The target was a bacterial PAS fold-4 domain-containing protein, or possibly one domain of it: MIDEKVIEAFHIMWDSFPAPVRLIHKNKTVLAVNETAQSMGMKTEVPCFAIGTPEAHKGCMANEAITSNKAQVQHVGSEKIKYWLPVKDYPDVYVHYTITIDSAK

The starting binder was a nanobody: EVQLVESGGGVVQPGRSLRLSCAASGFSIRYYDMSWVRQAPGKGLEWIGDILRTGSTNYNPSLKSLVTISRDDSTNTLYLQMNSLRAEDTAIYYCAKKKFSGGRWRTLWGKGTLVTVSS

Folding the sequences together gives this model.
């Protein structure tokens, strides 16, 4: 069951994080986005529920995160690390974000 | 329990101003986008505007000059200020938020408050 507490906790913990972060239901509905994601135009209501491109979803580890109840981490090339984090006491949701490593060399 | 309760409606003369309140309980409004919607007698729902959790507002273009949405996070209350009221503003006014339930987003409505603009 999703309640307002998990939405509120997500914002408390993640709004100031400097990369886009999303709270996502296992059915792939976006429940919340942090301030960084919102400033980039990401939304919680997507009419088509098409989140990202098929290419962006290759190697998605959301199901592994939910079923194992353990964080999943995926390196994508040399520049990105993707995270899928389970949420304690909320087995139907996960937190997802991507860190882009600064490649200004 | 998540609830929305509107108040401040009543009978008001044309040309006057009125401020409606929406008291929220069971959640903190500062984390949610909130909306005002109205329904005139015999008509469908008409969107008035939103206030996003960031504080940004969006309004129905036909009402934009006449209404202002604000909120007070310390009292957990959403407001609708209406100016220069006209007979066509007679309606039941609702506040609303989205709630995730049953695997999808649903609209949670308040009970509504009736505004009658009449001489």
């Amino acid at each position: 069951m999703i309640d307002e507490k998990v939405i509120e906790a997500f914002h408390i913990m993640w709004d100031s994080f400097p990369a886009p972060v999303r709270l996502i239901h296992k059915n792939k509905t976006v429940l919340a986005v942090n301030e960084t994601a919102q400033s980039m135009g990401m939304k919680t209501e997507v009419p088509c529920f098409a989140i990202g491109t098929p290419e962006a979803h290759k190697g998605c580890m959301a199901n592994e995160a939910i079923t194992s109840n353990k964080a999943q981490v995926q390196h994508v090339g040399s520049e990105k690390i993707k995270y899928w984090l389970p949420v304690k006491d909320y087995p139907d949701v996960y937190v997802h974000y991507t860190i882009t490593i600064d490649s200004a060399k | 329990e998540v609830q929305l309760v509107e108040s401040g409606g009543g009978v008001v003369q044309p040309g006057r101003s009125l401020r409606l309140s929406c008291a929220a309980s069971g959640f903190s409004i500062r984390y949610y986008d909130m909306s005002w919607v109205r329904q005139a007698p015999g008509k469908g729902l008409e969107w008035i505007g939103d206030i996003l959790r960031t504080g940004s507002t969006n309004y129905n273009p036909s009402l934009k000059s006449l209404v202002t949405i604000s909120r007070d996070d310390s009292t957990n209350t959403l407001y609708l200020q209406m100016n220069s009221l006209r007979a066509e503003d007679t309606a039941i006014y609702y506040c609303a938020k989205k709630k995730f339930s049953g695997g999808r987003w649903r609209t949670l409505w308040g009970k509504g408050t009736l505004v009658t603009v009449s001489s």

The site took in the target's helical residues E4, I7, E8, H11, I12, E35 and Q38, strand residues H25, T29, V30, L31 and V33, and loop residues including I2, D15, N27 and E45. Numbering is sequential along each chain and follows no antibody scheme. All structures and outcomes here were computed, and none was measured in a laboratory.

At the start, the binder's CDR1 lay along the target helix bearing E4 and H11, while R53 of CDR2 reached target H11, D15, V33 and Q38. In CDR3, K97 and K99 paired with target E4, and F100 and W105 rested against the strands.

The first variant, T54L/K99V, was a better predicted binder than the starting design. Binder T54 in CDR2 had only grazed target Q38, whereas leucine packed against both E35 and Q38, whose carbon stems offer a nonpolar surface despite their polar tips. K99V exchanged a salt bridge to target E4 for contact with target M1. Nearby, binder S101 also met M1, and F100 gained a backbone hydrogen bond with target I2. Either edit could have been responsible, and both were carried forward.

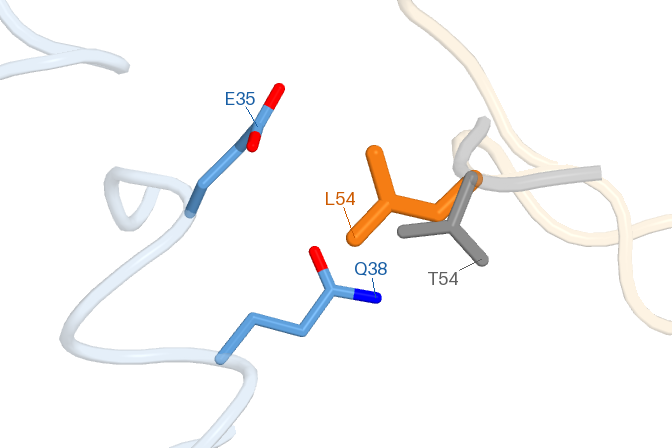
T54L beside target E35 and Q38, with the old side chain gray, the new one orange and target residues blue. In every panel, a dashed line is a polar contact in that particular model; some don't hold up in repeat predictions, and the text doesn't count them.

With S28T/S101R, predicted affinity rose. Binder T28 kept serine's backbone hydrogen bond to target E8 and also bonded through its side chain. Binder R101 left target M1 for a salt bridge with E4, while Y32 lost a hydrogen bond to that glutamate and the recent contacts of V99 and F100 disappeared. The new bonds to the acidic helix plausibly outweighed those losses. This became the best design so far.

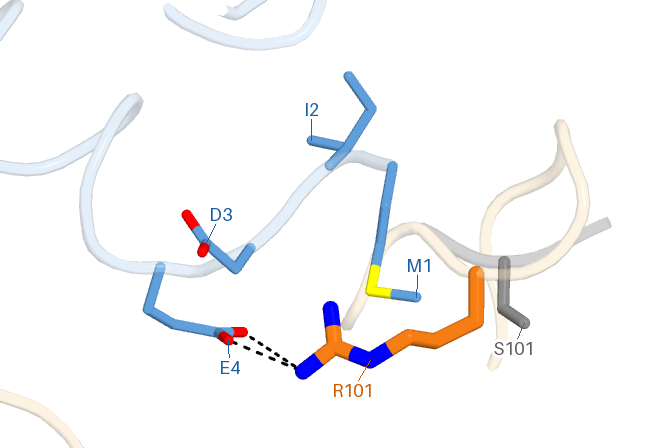
S101R with target M1, I2, D3 and E4.

F100M made the modelled interaction much weaker. The binder's phenylalanine had lain against target I2, H25, T29 and L31, but methionine held only I2 and L31. As a lone edit, it suggested that this patch needed a broad, rigid ring as well as hydrophobic character.

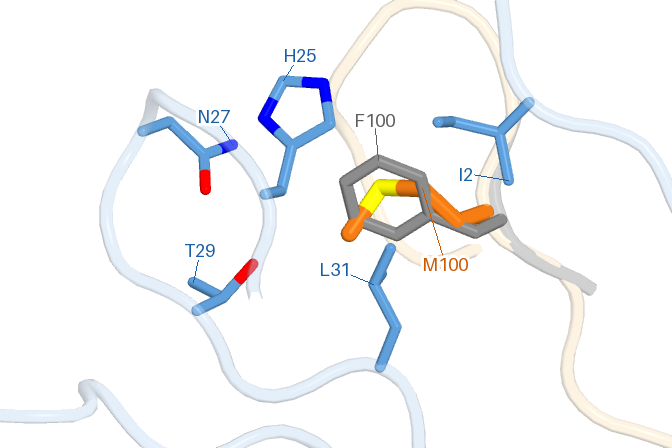
F100M among target I2, H25, T29 and L31.

F100L/G103D ranked far lower than the best design so far. Leucine reached target I2, H25 and L31 but missed T29. Binder D103 preserved the backbone hydrogen bond to target N27, although it replaced a flexible glycine and brought negative charge toward an acidic site. Either edit may have contributed.

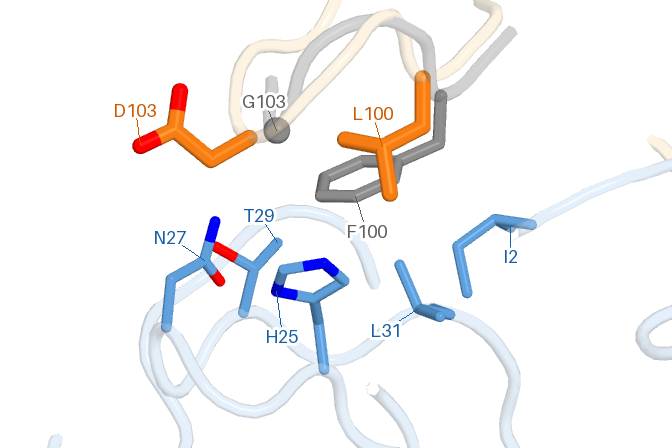
F100L/G103D with target I2, H25, N27, T29 and L31.

After V99N/W105E, predicted affinity fell sharply. Binder position 99 hardly met target E4 with either side chain. Binder W105, however, had covered target L31 and E45, and glutamate abandoned L31 while placing a like charge beside E45. Binder F100 also lost target H25, and Y32 lost its bond to the target E4 backbone. Repulsion and lost packing at 105 seemed the likelier cause, though that edit was never made alone.

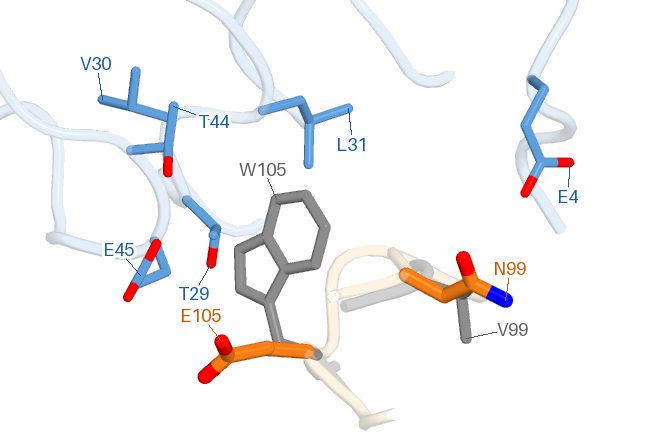
V99N/W105E with target E4, L31 and E45.

L54Y gave a poorer predicted binder. Tyrosine retained the packing against target E35 and Q38, reached D15, and formed hydrogen bonds to D15 and the E35 backbone. These contacts did not explain the decline, a reminder that added bonds need not improve a design. Leucine stayed.

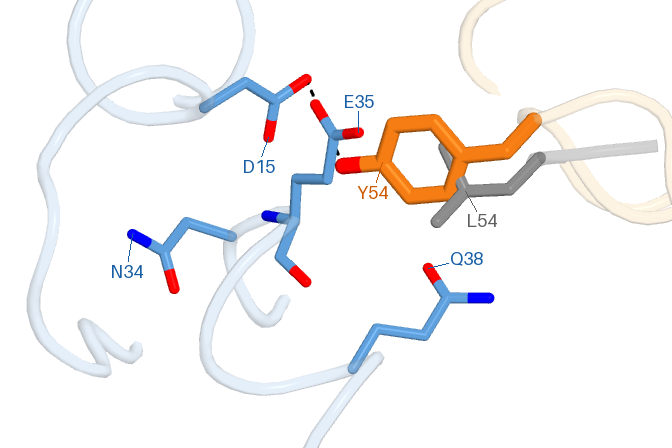
L54Y beside target D15, E35 and Q38.

T28A/Y32V weakened the modelled interaction. Alanine gave up the hydrogen bonds to target E8. Binder Y32 had lain across target E4, I7 and E8 and bonded to the glutamates, whereas the short valine scarcely reached E4. Binder R101 also shifted from its E4 salt bridge to target M1, while F100 regained its backbone bond with target I2. Together, the edits appeared to loosen the hold on the helix.

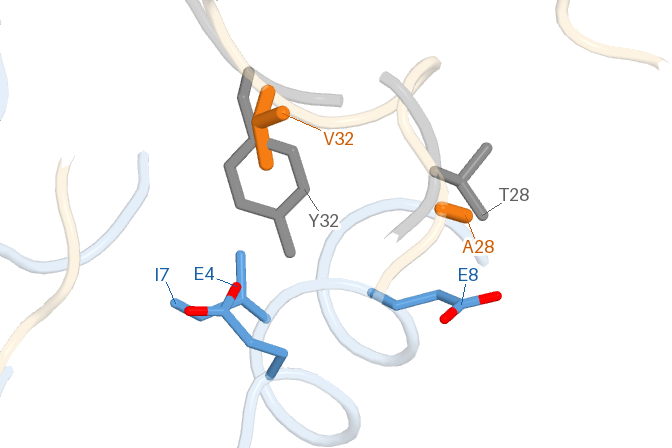
T28A/Y32V against target E4, I7 and E8.

The variant Y32R/V99Y ranked lower. Binder R32 formed a salt bridge with target E4 and still touched I7, but lost E8, and Y99 made little contact. Meanwhile, binder R101 and V2 both let go of E4. The new arginine may therefore have merely displaced an existing partner of that glutamate, at the price of the ring's packing.

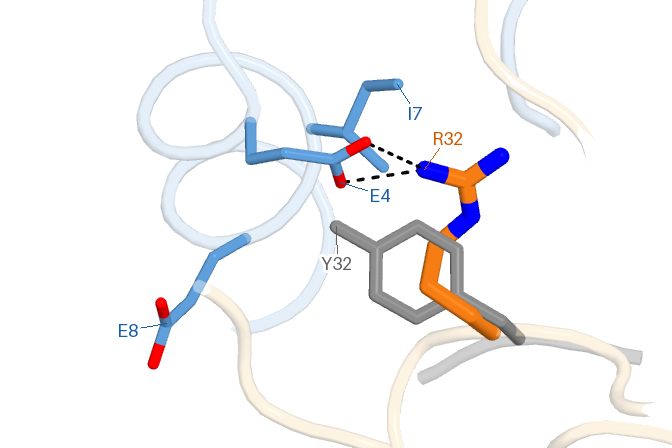
Y32R against target E4, I7 and E8.

Y32R/R53G produced a much poorer predicted binder. R32 behaved as before, and binder R101 again lost its salt bridge. Glycine at 53 made no lasting contact, where arginine had packed against target H11, paired with D15 and hydrogen-bonded to Q38 and the V33 backbone. Since the previous variant shared Y32R, the steeper fall pointed to the loss of R53, although the two also differed at position 99.

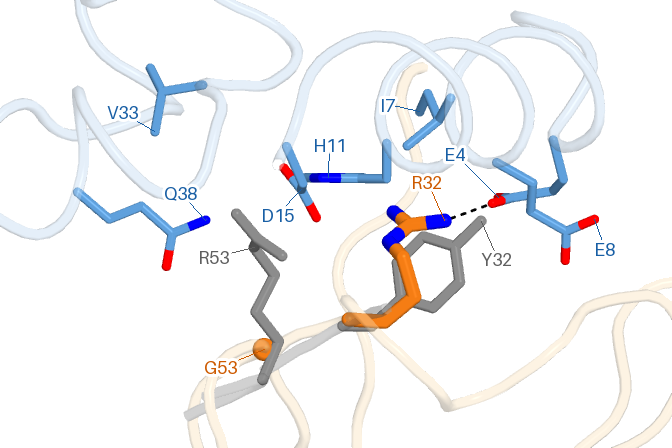
Y32R/R53G with target E4, I7, H11, D15, V33 and Q38.

T28N/L52Q left predicted affinity about level. Asparagine kept the backbone hydrogen bond to target E8 without the side-chain bond, and binder position 52 stayed at the fringe of target Q38. Threonine's side-chain bond thus seemed dispensable. Neither edit was kept.

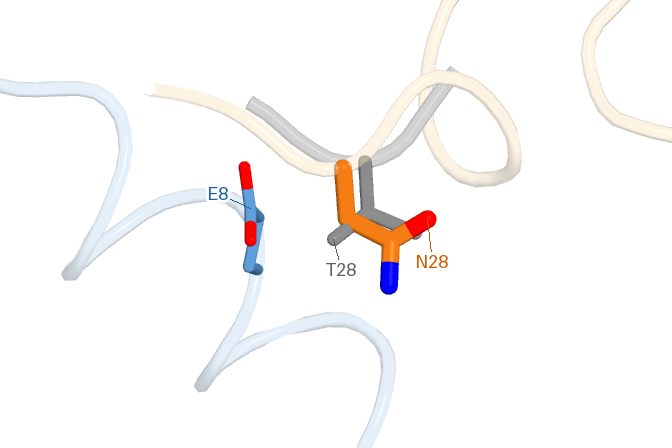
T28N beside target E8.

With Y32F, the modelled interaction grew stronger. Removing the hydroxyl eliminated hydrogen bonds to target E8 and the E4 backbone, yet the ring still lay against E4, I7 and E8. Binder R53 also recovered a hydrogen bond to target H11. A hydroxyl must shed water to enter an interface, and here its bonds may not have repaid that cost. F32 joined the best design so far.

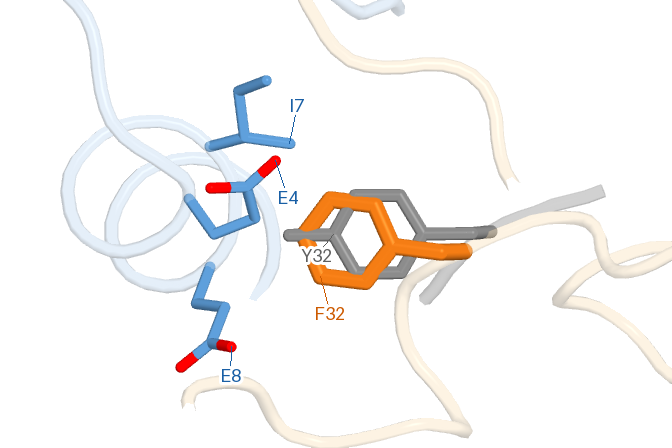
Y32F against target E4, I7 and E8.

F100W/G103I lowered predicted affinity. Tryptophan kept all of phenylalanine's partners and added target N27, while binder I103 maintained the backbone bond to N27. No lost contact accounted for the result. The larger ring may have fitted less comfortably, or the branched isoleucine may have strained the loop.

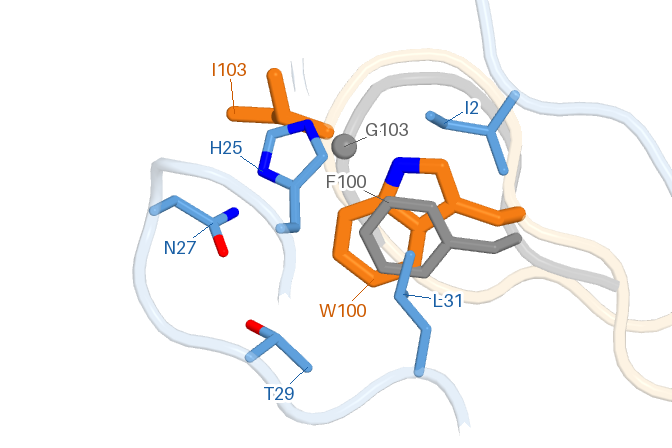
F100W/G103I with target I2, H25, N27, T29 and L31.

F32Y/R101G ranked below the best design so far. Tyrosine again hydrogen-bonded to target E4 and E8. Glycine lost arginine's salt bridge to target E4 and its bond to the I2 backbone, and binder K97 no longer packed against E4. Because tyrosine had already ranked below phenylalanine at 32, the separate cost of removing R101 remained uncertain.

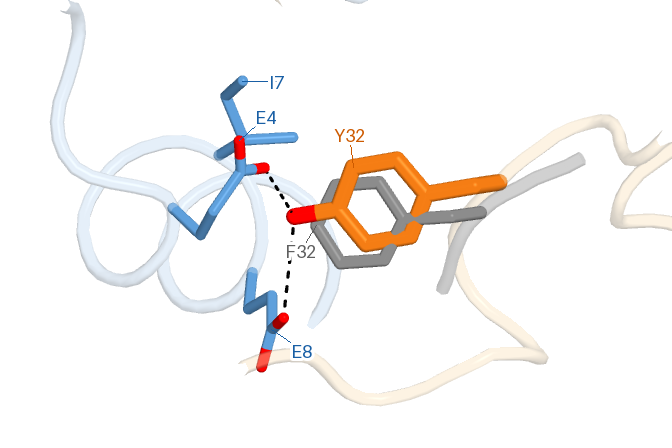
F32Y against target E4, I7 and E8.

F100L on its own was a far poorer predicted binder. Leucine held target L31 but lost I2, H25 and T29. This edit therefore needed no help from G103D to cause a large drop, and it agreed with the methionine variant in suggesting that an aliphatic side chain could not span the patch.

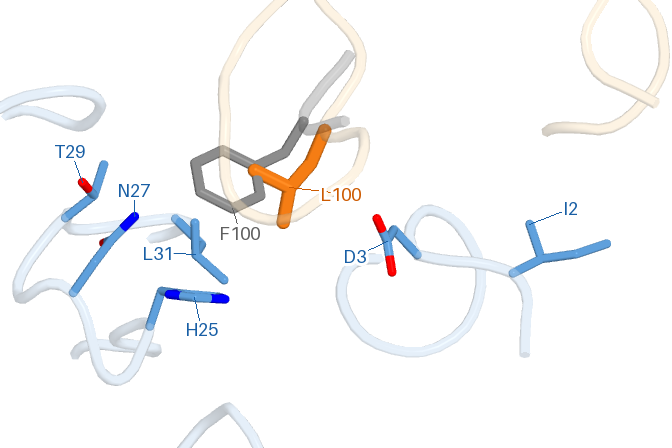
F100L among target I2, H25, T29 and L31.

Under Y31K/R53F, the modelled interaction became far weaker. Binder K31 gained a salt bridge to target D15 but lost tyrosine's contact with I12. Binder F53 lay against target H11, V33, N34, E35 and Q38, without arginine's salt bridge or side-chain hydrogen bonds. New contacts from binder R30, D33 and L52 did not make up the difference. A nonpolar ring probably suited this polar area badly, though losing Y31 may also have mattered.

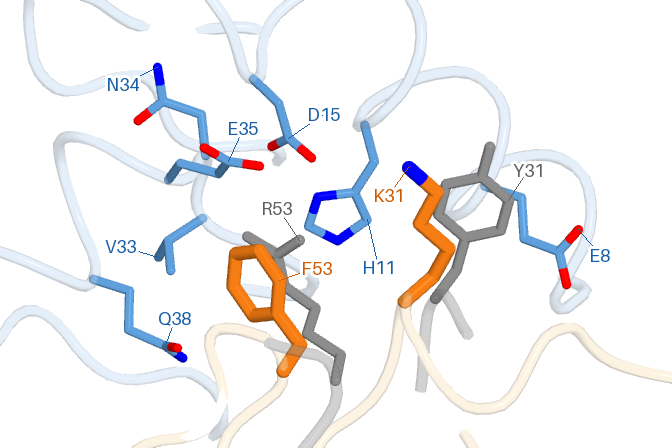
Y31K/R53F with target E8, H11, D15, V33, E35 and Q38.

For R53Y/R101N, predicted affinity fell. Tyrosine packed against target H11, D15 and Q38 and hydrogen-bonded to D15 and the backbone of V33 and E35, but could not supply a salt bridge. Binder N101 rested on target M1 in place of arginine's bonds to I2 and E4, and binder V2 and K97 lost their packing against E4. Removing positive charge opposite target D15 and E4 was a plausible cause, with neither edit isolated.

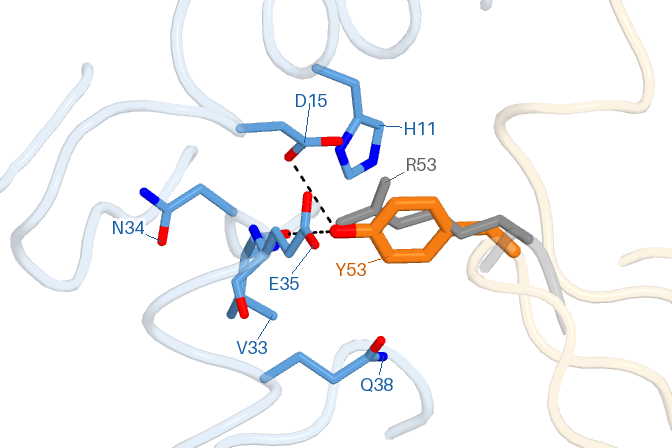
R53Y with target H11, D15, V33, E35 and Q38.

The best design overall carried S28T/Y32F/T54L/K99V/S101R: EVQLVESGGGVVQPGRSLRLSCAASGFTIRYFDMSWVRQAPGKGLEWIGDILRLGSTNYNPSLKSLVTISRDDSTNTLYLQMNSLRAEDTAIYYCAKKVFRGGRWRTLWGKGTLVTVSS

It ranked far higher than the starting nanobody, and its interface was predicted with confidence.

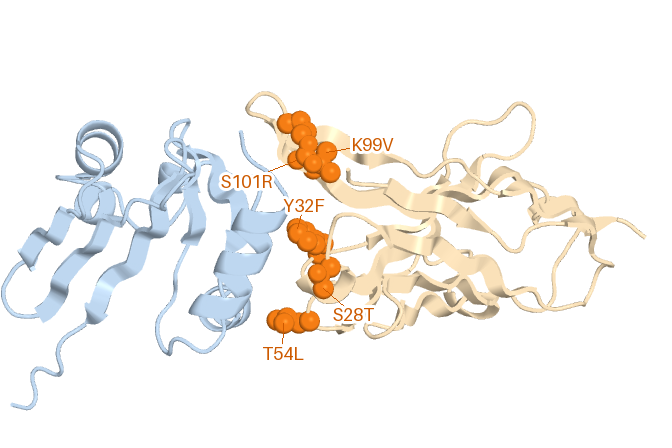
The final complex, with the target pale blue, the binder pale orange and side chains that differ from the start as orange spheres.

The predictions favored aromatic packing combined with positive charges facing the target's acidic residues. The clearest preference was for phenylalanine at binder position 100, spanning target I2, H25, T29 and L31. Single edits also favored phenylalanine over tyrosine at 32, against target E4, I7 and E8, and leucine over tyrosine at 54, against target E35 and Q38.

Paired edits gave less direct support to arginine at 53 for the polar area around target D15, arginine at 101 for target E4, tryptophan at 105 over target L31 and tyrosine at 31 along the helix. At 28, a small polar residue with a backbone bond to target E8 appeared sufficient. The predictions went against replacing the interface rings with aliphatic or charged side chains, removing R53, placing an acid beside target E45, and adding bulk or a hydroxyl merely to gain contacts.